Edits to a minibinder against phosphohistidine phosphatase

The binder covered a largely helical surface of a phosphohistidine phosphatase from Actinomycetota, where nonpolar side chains lay beside acidic residues and stretches of loop. The binder itself was a three-helix protein of 63 residues. All structures were computational predictions, and every outcome came from scoring the modelled interface, with nothing measured.

Target sequence: MRRLVLLRHAKSDYPAGVGDHDRPLADRGRRDAPAAGEWIARHVGAVDDVVVSSAVRAQQTWALASPHVTVVGSVVTEPRIYEAPASTLIGIVESLPENAATVLLVGHNPGLEDLAAELVTDGDPDALGRMALKYPTSAVAVLEGDGQWADLLRGARLTSFAVPRG

Starting binder sequence: REEFEKYFGLKEFKKFMRAFKKLREEVEEALKGKSIKEIEEAVDKAYEALIELFVKEHRKANQ

Structure prediction before any mutation:
Amino acid sequence: MRRLVLLRHAKSDYPAGVGDHDRPLADRGRRDAPAAGEWIARHVGAVDDVVVSSAVRAQQTWALASPHVTVVGSVVTEPRIYEAPASTLIGIVESLPENAATVLLVGHNPGLEDLAAELVTDGDPDALGRMALKYPTSAVAVLEGDGQWADLLRGARLTSFAVPRG
Amino acid sequence: REEFEKYFGLKEFKKFMRAFKKLREEVEEALKGKSIKEIEEAVDKAYEALIELFVKEHRKANQ
């Protein structure tokens, strides 16, 4: 069984003179990111690996969530996640270690939303409806597959969709 | 909305998300050159309109 946990970075700020890649979290985002970490700890438990976008807002989201999350393996910064379309994200998931069962990916929309929508072939009706209604900052989607990572990419079950807030 | 979630299964999920992706891409192209914030706000408004149409369509199907 494999679990792909998709965390959209928390609410970001727009300070003058800062390029998009380097935009930091806003105050709301700094409150919400720990809540996302707490939710993951309670509902997912430990994760094997974490793959985080290089964007400052994603790095800060993870930094604030991480005190609540037990990581068994590695935390990796992956620059390709920044502004990635779903096809790039699929490639990243394809390359995940076979011994990693639960992986947390911290990234951006529309890539995360498009990835989840493409992979899902089953799901809890409540989770499906909540995700389709809105995939906001700090939201967490949990996708499950019964085989290897390649099997999850051919069809996943959306088991949870949450919008933790601090 | 709670009403939106009431009508939602897997088939509706796939149909809705595909329609939204197409709509989002059209809005982004139409507003090419605007700020990221302006584009995001326009996409949010389009999304809300799509949700309302989805609910209306499913009410008709249940009559």

Variant 1. The edit F13T replaced a phenylalanine in the binder's second helix that lay against target residues A117, V120, L128, M131 and A132. The variant was far inferior to the start by the score and was set aside. No reliable bound arrangement emerged, probably because threonine was too short and polar to cover this nonpolar patch.

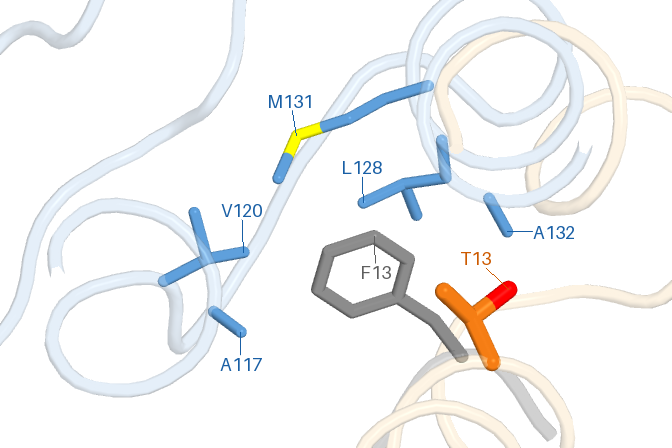
F13T laid onto the earlier design's pose near target A117, V120, L128, M131 and A132, with the old side chain gray, the new one orange and target residues blue. Here and below, any dashes link polar atoms that lie close in one sampled model; some don't hold up in repeat predictions, and the text doesn't count them.

Variant 2. In the binder's third helix, I51E changed an isoleucine that touched target L133. By the score the result was inferior, and the start remained the best design so far. The binder's placement became uncertain. A carboxylate was presumably a poor partner for leucine, which cannot compensate a charged group for losing water.

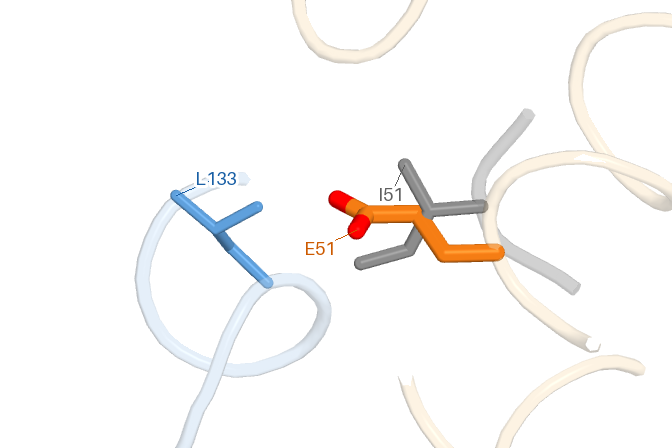
I51E beside target L133.

Variant 3. Y47R replaced a third-helix tyrosine that hydrogen-bonded to the target backbone at A132 and L133 and rested against L133 and K134. This proved far superior by the score and was carried forward. Arginine kept those backbone bonds and the L133 contact, gave up K134, and added a bond to the backbone of target M131 and a salt bridge with target E113. Binder K14 lost its bond to the backbone of target E118. The gain likely came from arginine's ability to pair with an acid while donating several hydrogen bonds.

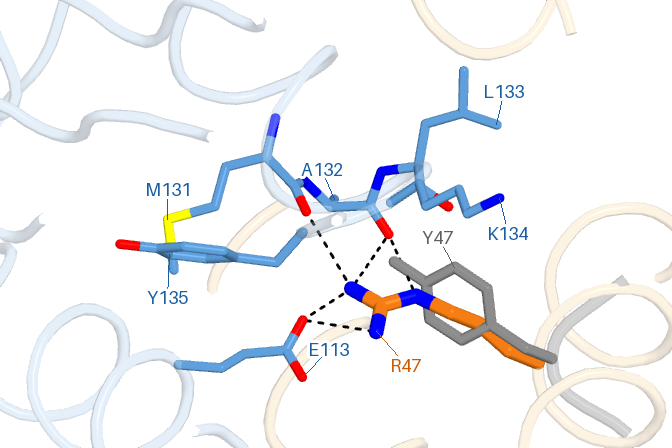
Y47R with target E113, M131, A132, L133, K134 and Y135.

Variant 4. At the beginning of the binder's second helix, L10D replaced a leucine lying against target loop residues T121 and D122. It was far inferior by the score, so leucine stayed. Aspartate touched only T121. The loss of nonpolar bulk was a likely cause, perhaps compounded by repulsion from D122.

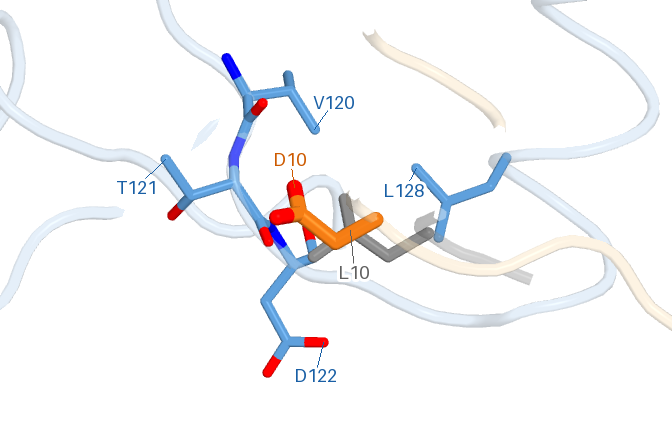
L10D near target V120, T121, D122 and L128.

Variant 5. K14I changed a second-helix lysine that hydrogen-bonded to the target backbone at A117 and V120. The variant scored about level with the best design so far and was not kept. Isoleucine made no lasting contact with the target, which suggested that the lysine's bonds added little, possibly because water could serve the same backbone groups.

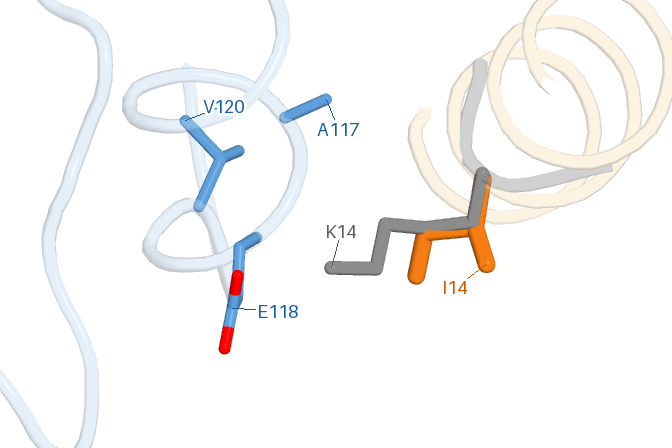
K14I with target A117, E118 and V120.

Variant 6. L10M put methionine in place of the binder leucine that touched target T121 and D122. The score was essentially unchanged, and leucine was retained. Methionine held both contacts and also reached target V120 and L128. A nonpolar chain of similar size seemed sufficient here, and the extra reach brought no clear benefit.

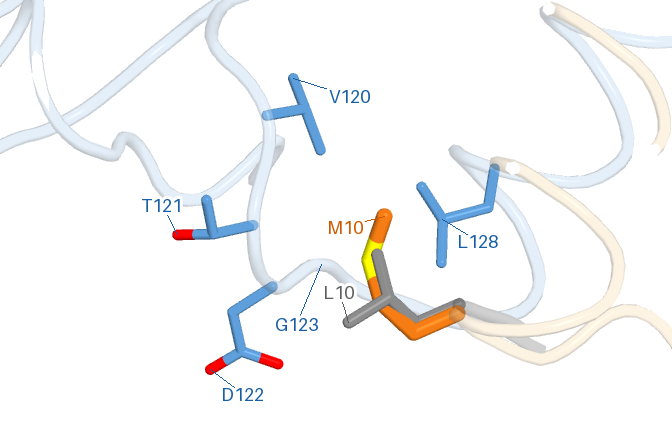
L10M among target V120, T121, D122, G123 and L128.

Variant 7. In the loop between the binder's first two helices, G9I replaced a glycine that only grazed target L128. The two designs were comparable by the score, so glycine stayed. Isoleucine found no consistent partner, although binder L10 gained contact with target L128 and binder K14 regained its bond to the backbone of target E118. The new side chain probably sat too far from the target to matter.

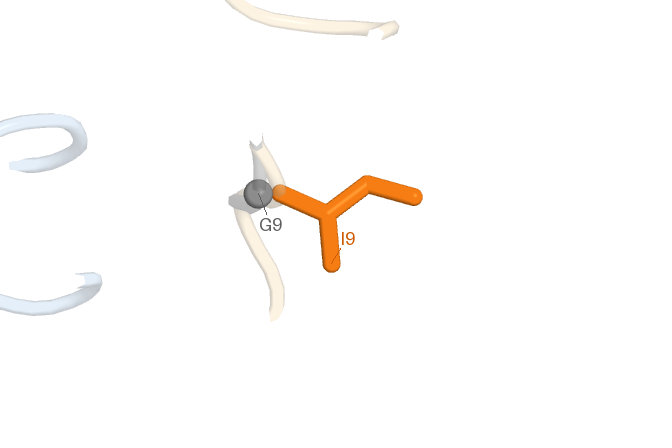
G9I, with no target residue close enough to be drawn.

Variant 8. F16W enlarged a second-helix ring that rested on target A132. This variant was inferior by the score and was dropped. Tryptophan still touched A132, and binder L10 and K14 made the same gains as in variant 7, but binder F13 lost contact with target A117. A larger, more polar ring may have disturbed the neighbouring packing.

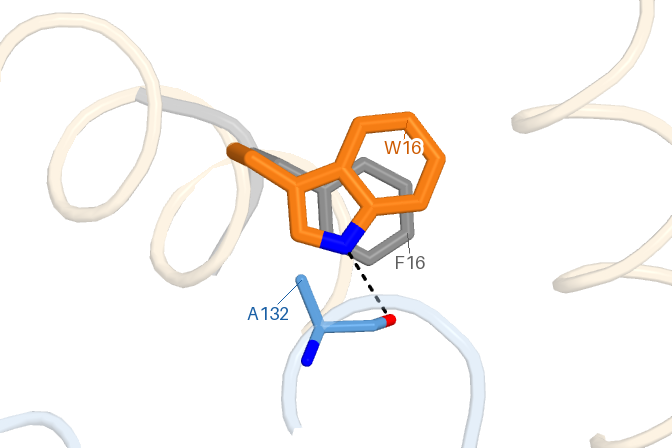
F16W beside target A132.

Variant 9. F8V shortened a binder loop residue that lay against target G129 and A132. Superior by the score, it joined Y47R in the best design so far. Valine touched only G129, so added contact did not explain the gain. A compact side chain may have fitted more easily against the target helix.

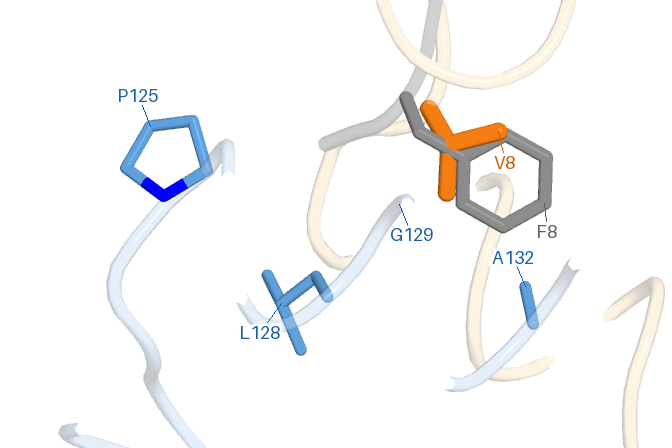
F8V near target P125, L128, G129 and A132.

Variant 10. L10S placed serine where the binder's leucine met target T121 and D122. The outcome was far inferior by the score, and the edit was discarded. The complex could not be modelled with confidence. Together with the aspartate and methionine variants, this suggested a need for nonpolar bulk, since even an uncharged polar residue fared badly.

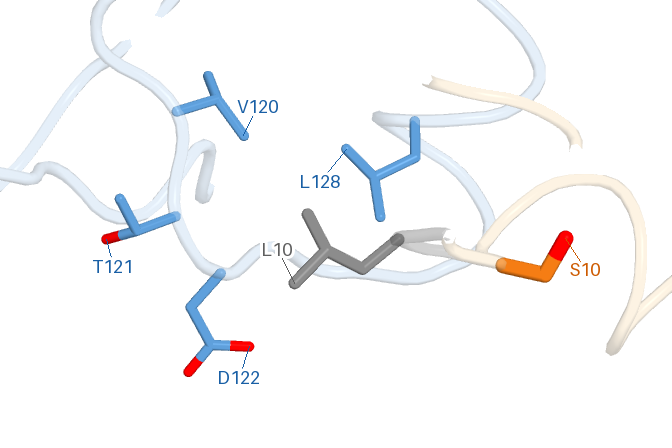
L10S laid onto the earlier design's pose, with target V120, T121, D122 and L128.

Variant 11. In the binder's third helix, K37F replaced a lysine that lightly brushed target Y14. The score hardly moved, and lysine was kept. Phenylalanine settled against Y14 while binder I36 lost its contact with target D20, so one change may have offset the other.

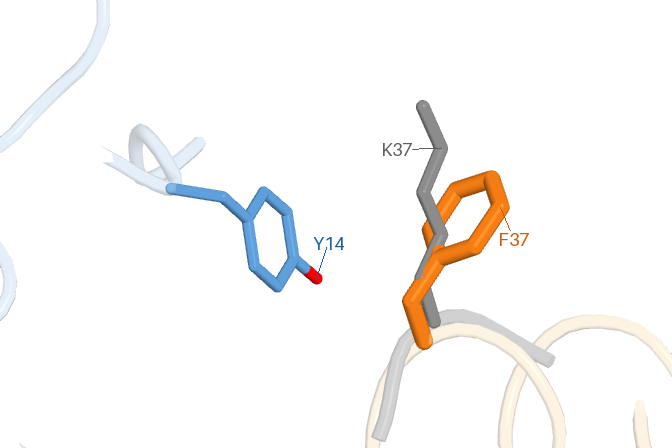
K37F beside target Y14.

Variant 12. F16Y added a hydroxyl to the binder ring that sat on target A132. By the score it was inferior to the best design so far, and phenylalanine stayed. Tyrosine kept the contact and added a hydrogen bond to the A132 backbone, so the contacts alone did not account for the decline. As with tryptophan, extra size or polarity may have suited the site poorly.

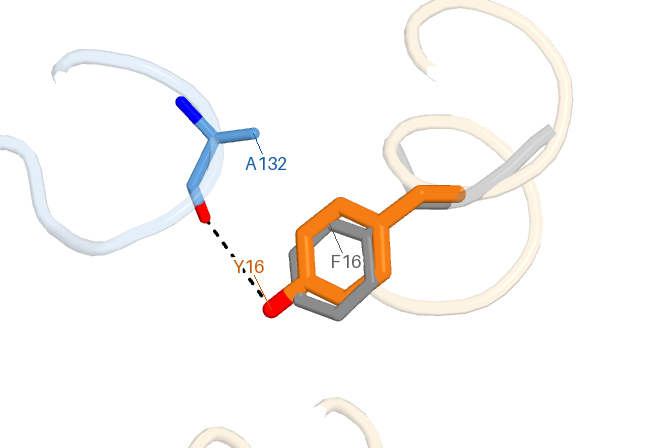
F16Y with target A132.

Variant 13. R24F replaced a second-helix arginine that leaned on target P110 and formed a salt bridge with target D114. The variant came out far inferior by the score and was not adopted. It yielded no dependable binding geometry. Phenylalanine cannot pair with a carboxylate, and losing that pairing probably removed an anchor.

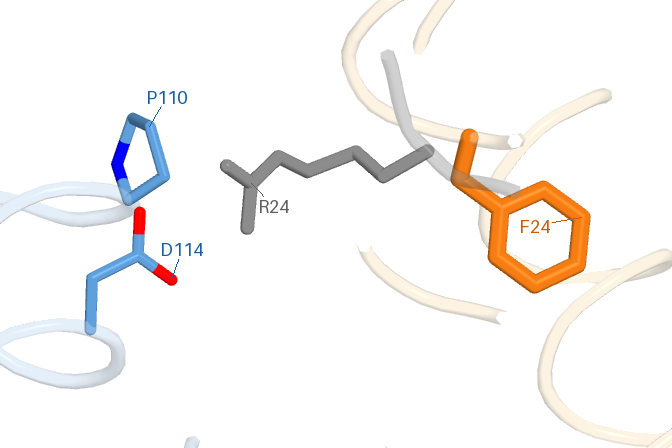
R24F laid onto the earlier design's pose, near target P110 and D114.

Variant 14. At the binder's N-terminus, R1W changed an arginine that touched target L133. The result was roughly a tie by the score, and the edit was left out. Tryptophan also lay against L133, and binder K37 gained contact with target Y14. One large side chain apparently served about as well as the other.

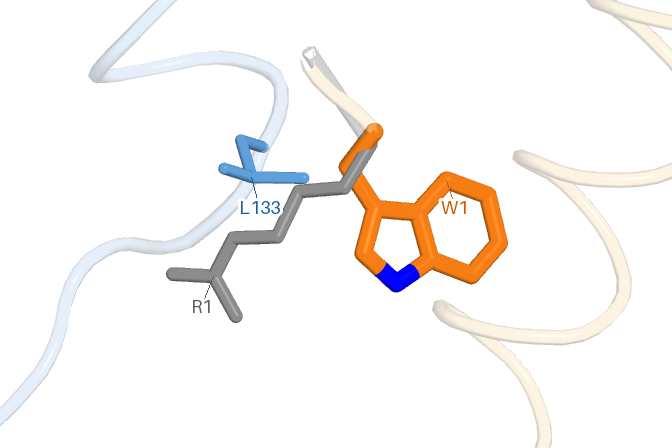
R1W beside target L133.

Variant 15. V8I added a carbon to the binder's loop valine, which rested on target G129. Neither design was clearly superior by the score, so valine remained. Isoleucine made the same contact, suggesting that either branched side chain fitted the space.

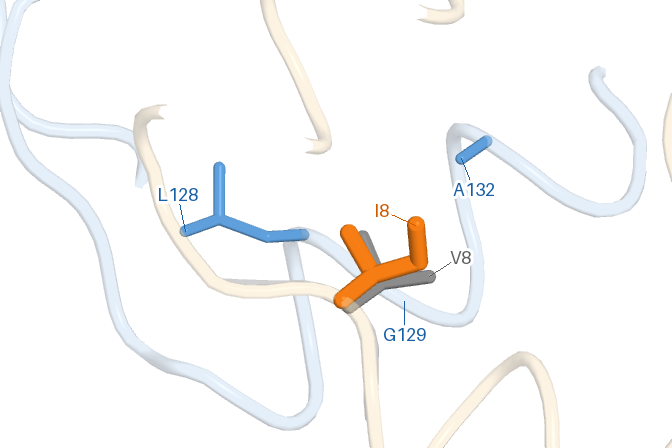
V8I near target L128, G129 and A132.

Variant 16. R1N exchanged the binder's terminal arginine, in contact with target L133, for a shorter, neutral residue. The variant was superior by the score and was kept. Asparagine only skimmed L133, leaving the gain unexplained by contacts. Since tryptophan had also removed the side-chain charge without benefit, reduced bulk was a plausible reason.

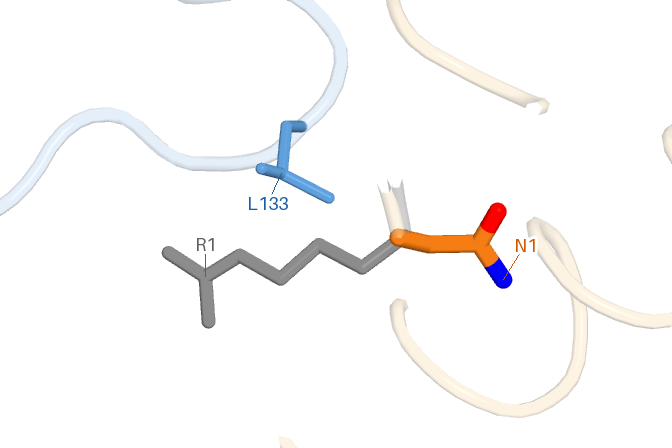
R1N with target L133.

The best design overall carried Y47R, F8V and R1N. It was far superior to the start by the score, and its interface was predicted with confidence.

Final binder sequence: NEEFEKYVGLKEFKKFMRAFKKLREEVEEALKGKSIKEIEEAVDKAREALIELFVKEHRKANQ

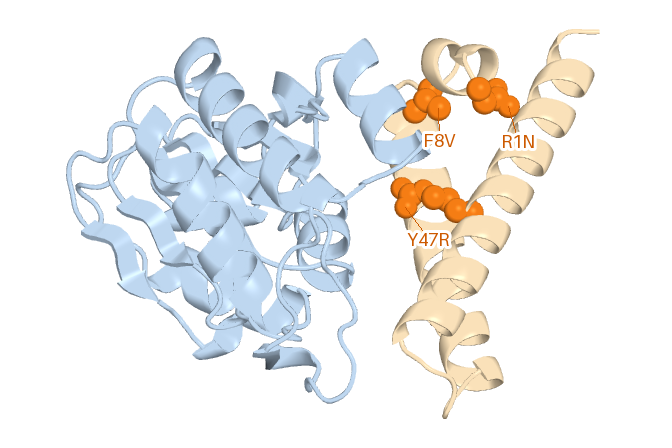
The whole final complex, with the target pale blue, the binder pale orange and the side chains changed by R1N, F8V and Y47R as orange spheres.

The predictions favored a binder that combined nonpolar packing with arginines facing the target's acids. On the binder, this meant phenylalanine at 13 over the patch around target V120 and L128, leucine or methionine at 10 against target T121 and D122, and isoleucine at 51 beside target L133. Binder R24 paired with target D114, while binder R47, the source of the largest predicted gain, joined target E113 to the backbone from M131 to L133.

Around these positions, the predictions preferred phenylalanine at binder position 16, valine or isoleucine at 8, and the compact asparagine at 1, and were indifferent to the edits tried at 9, 14 and 37. They disfavored small polar residues at 10 and 13, acids at 10 and 51, larger or more polar rings at 16, and phenylalanine in place of the arginine at 24. Added contacts alone were a poor guide to predicted binding.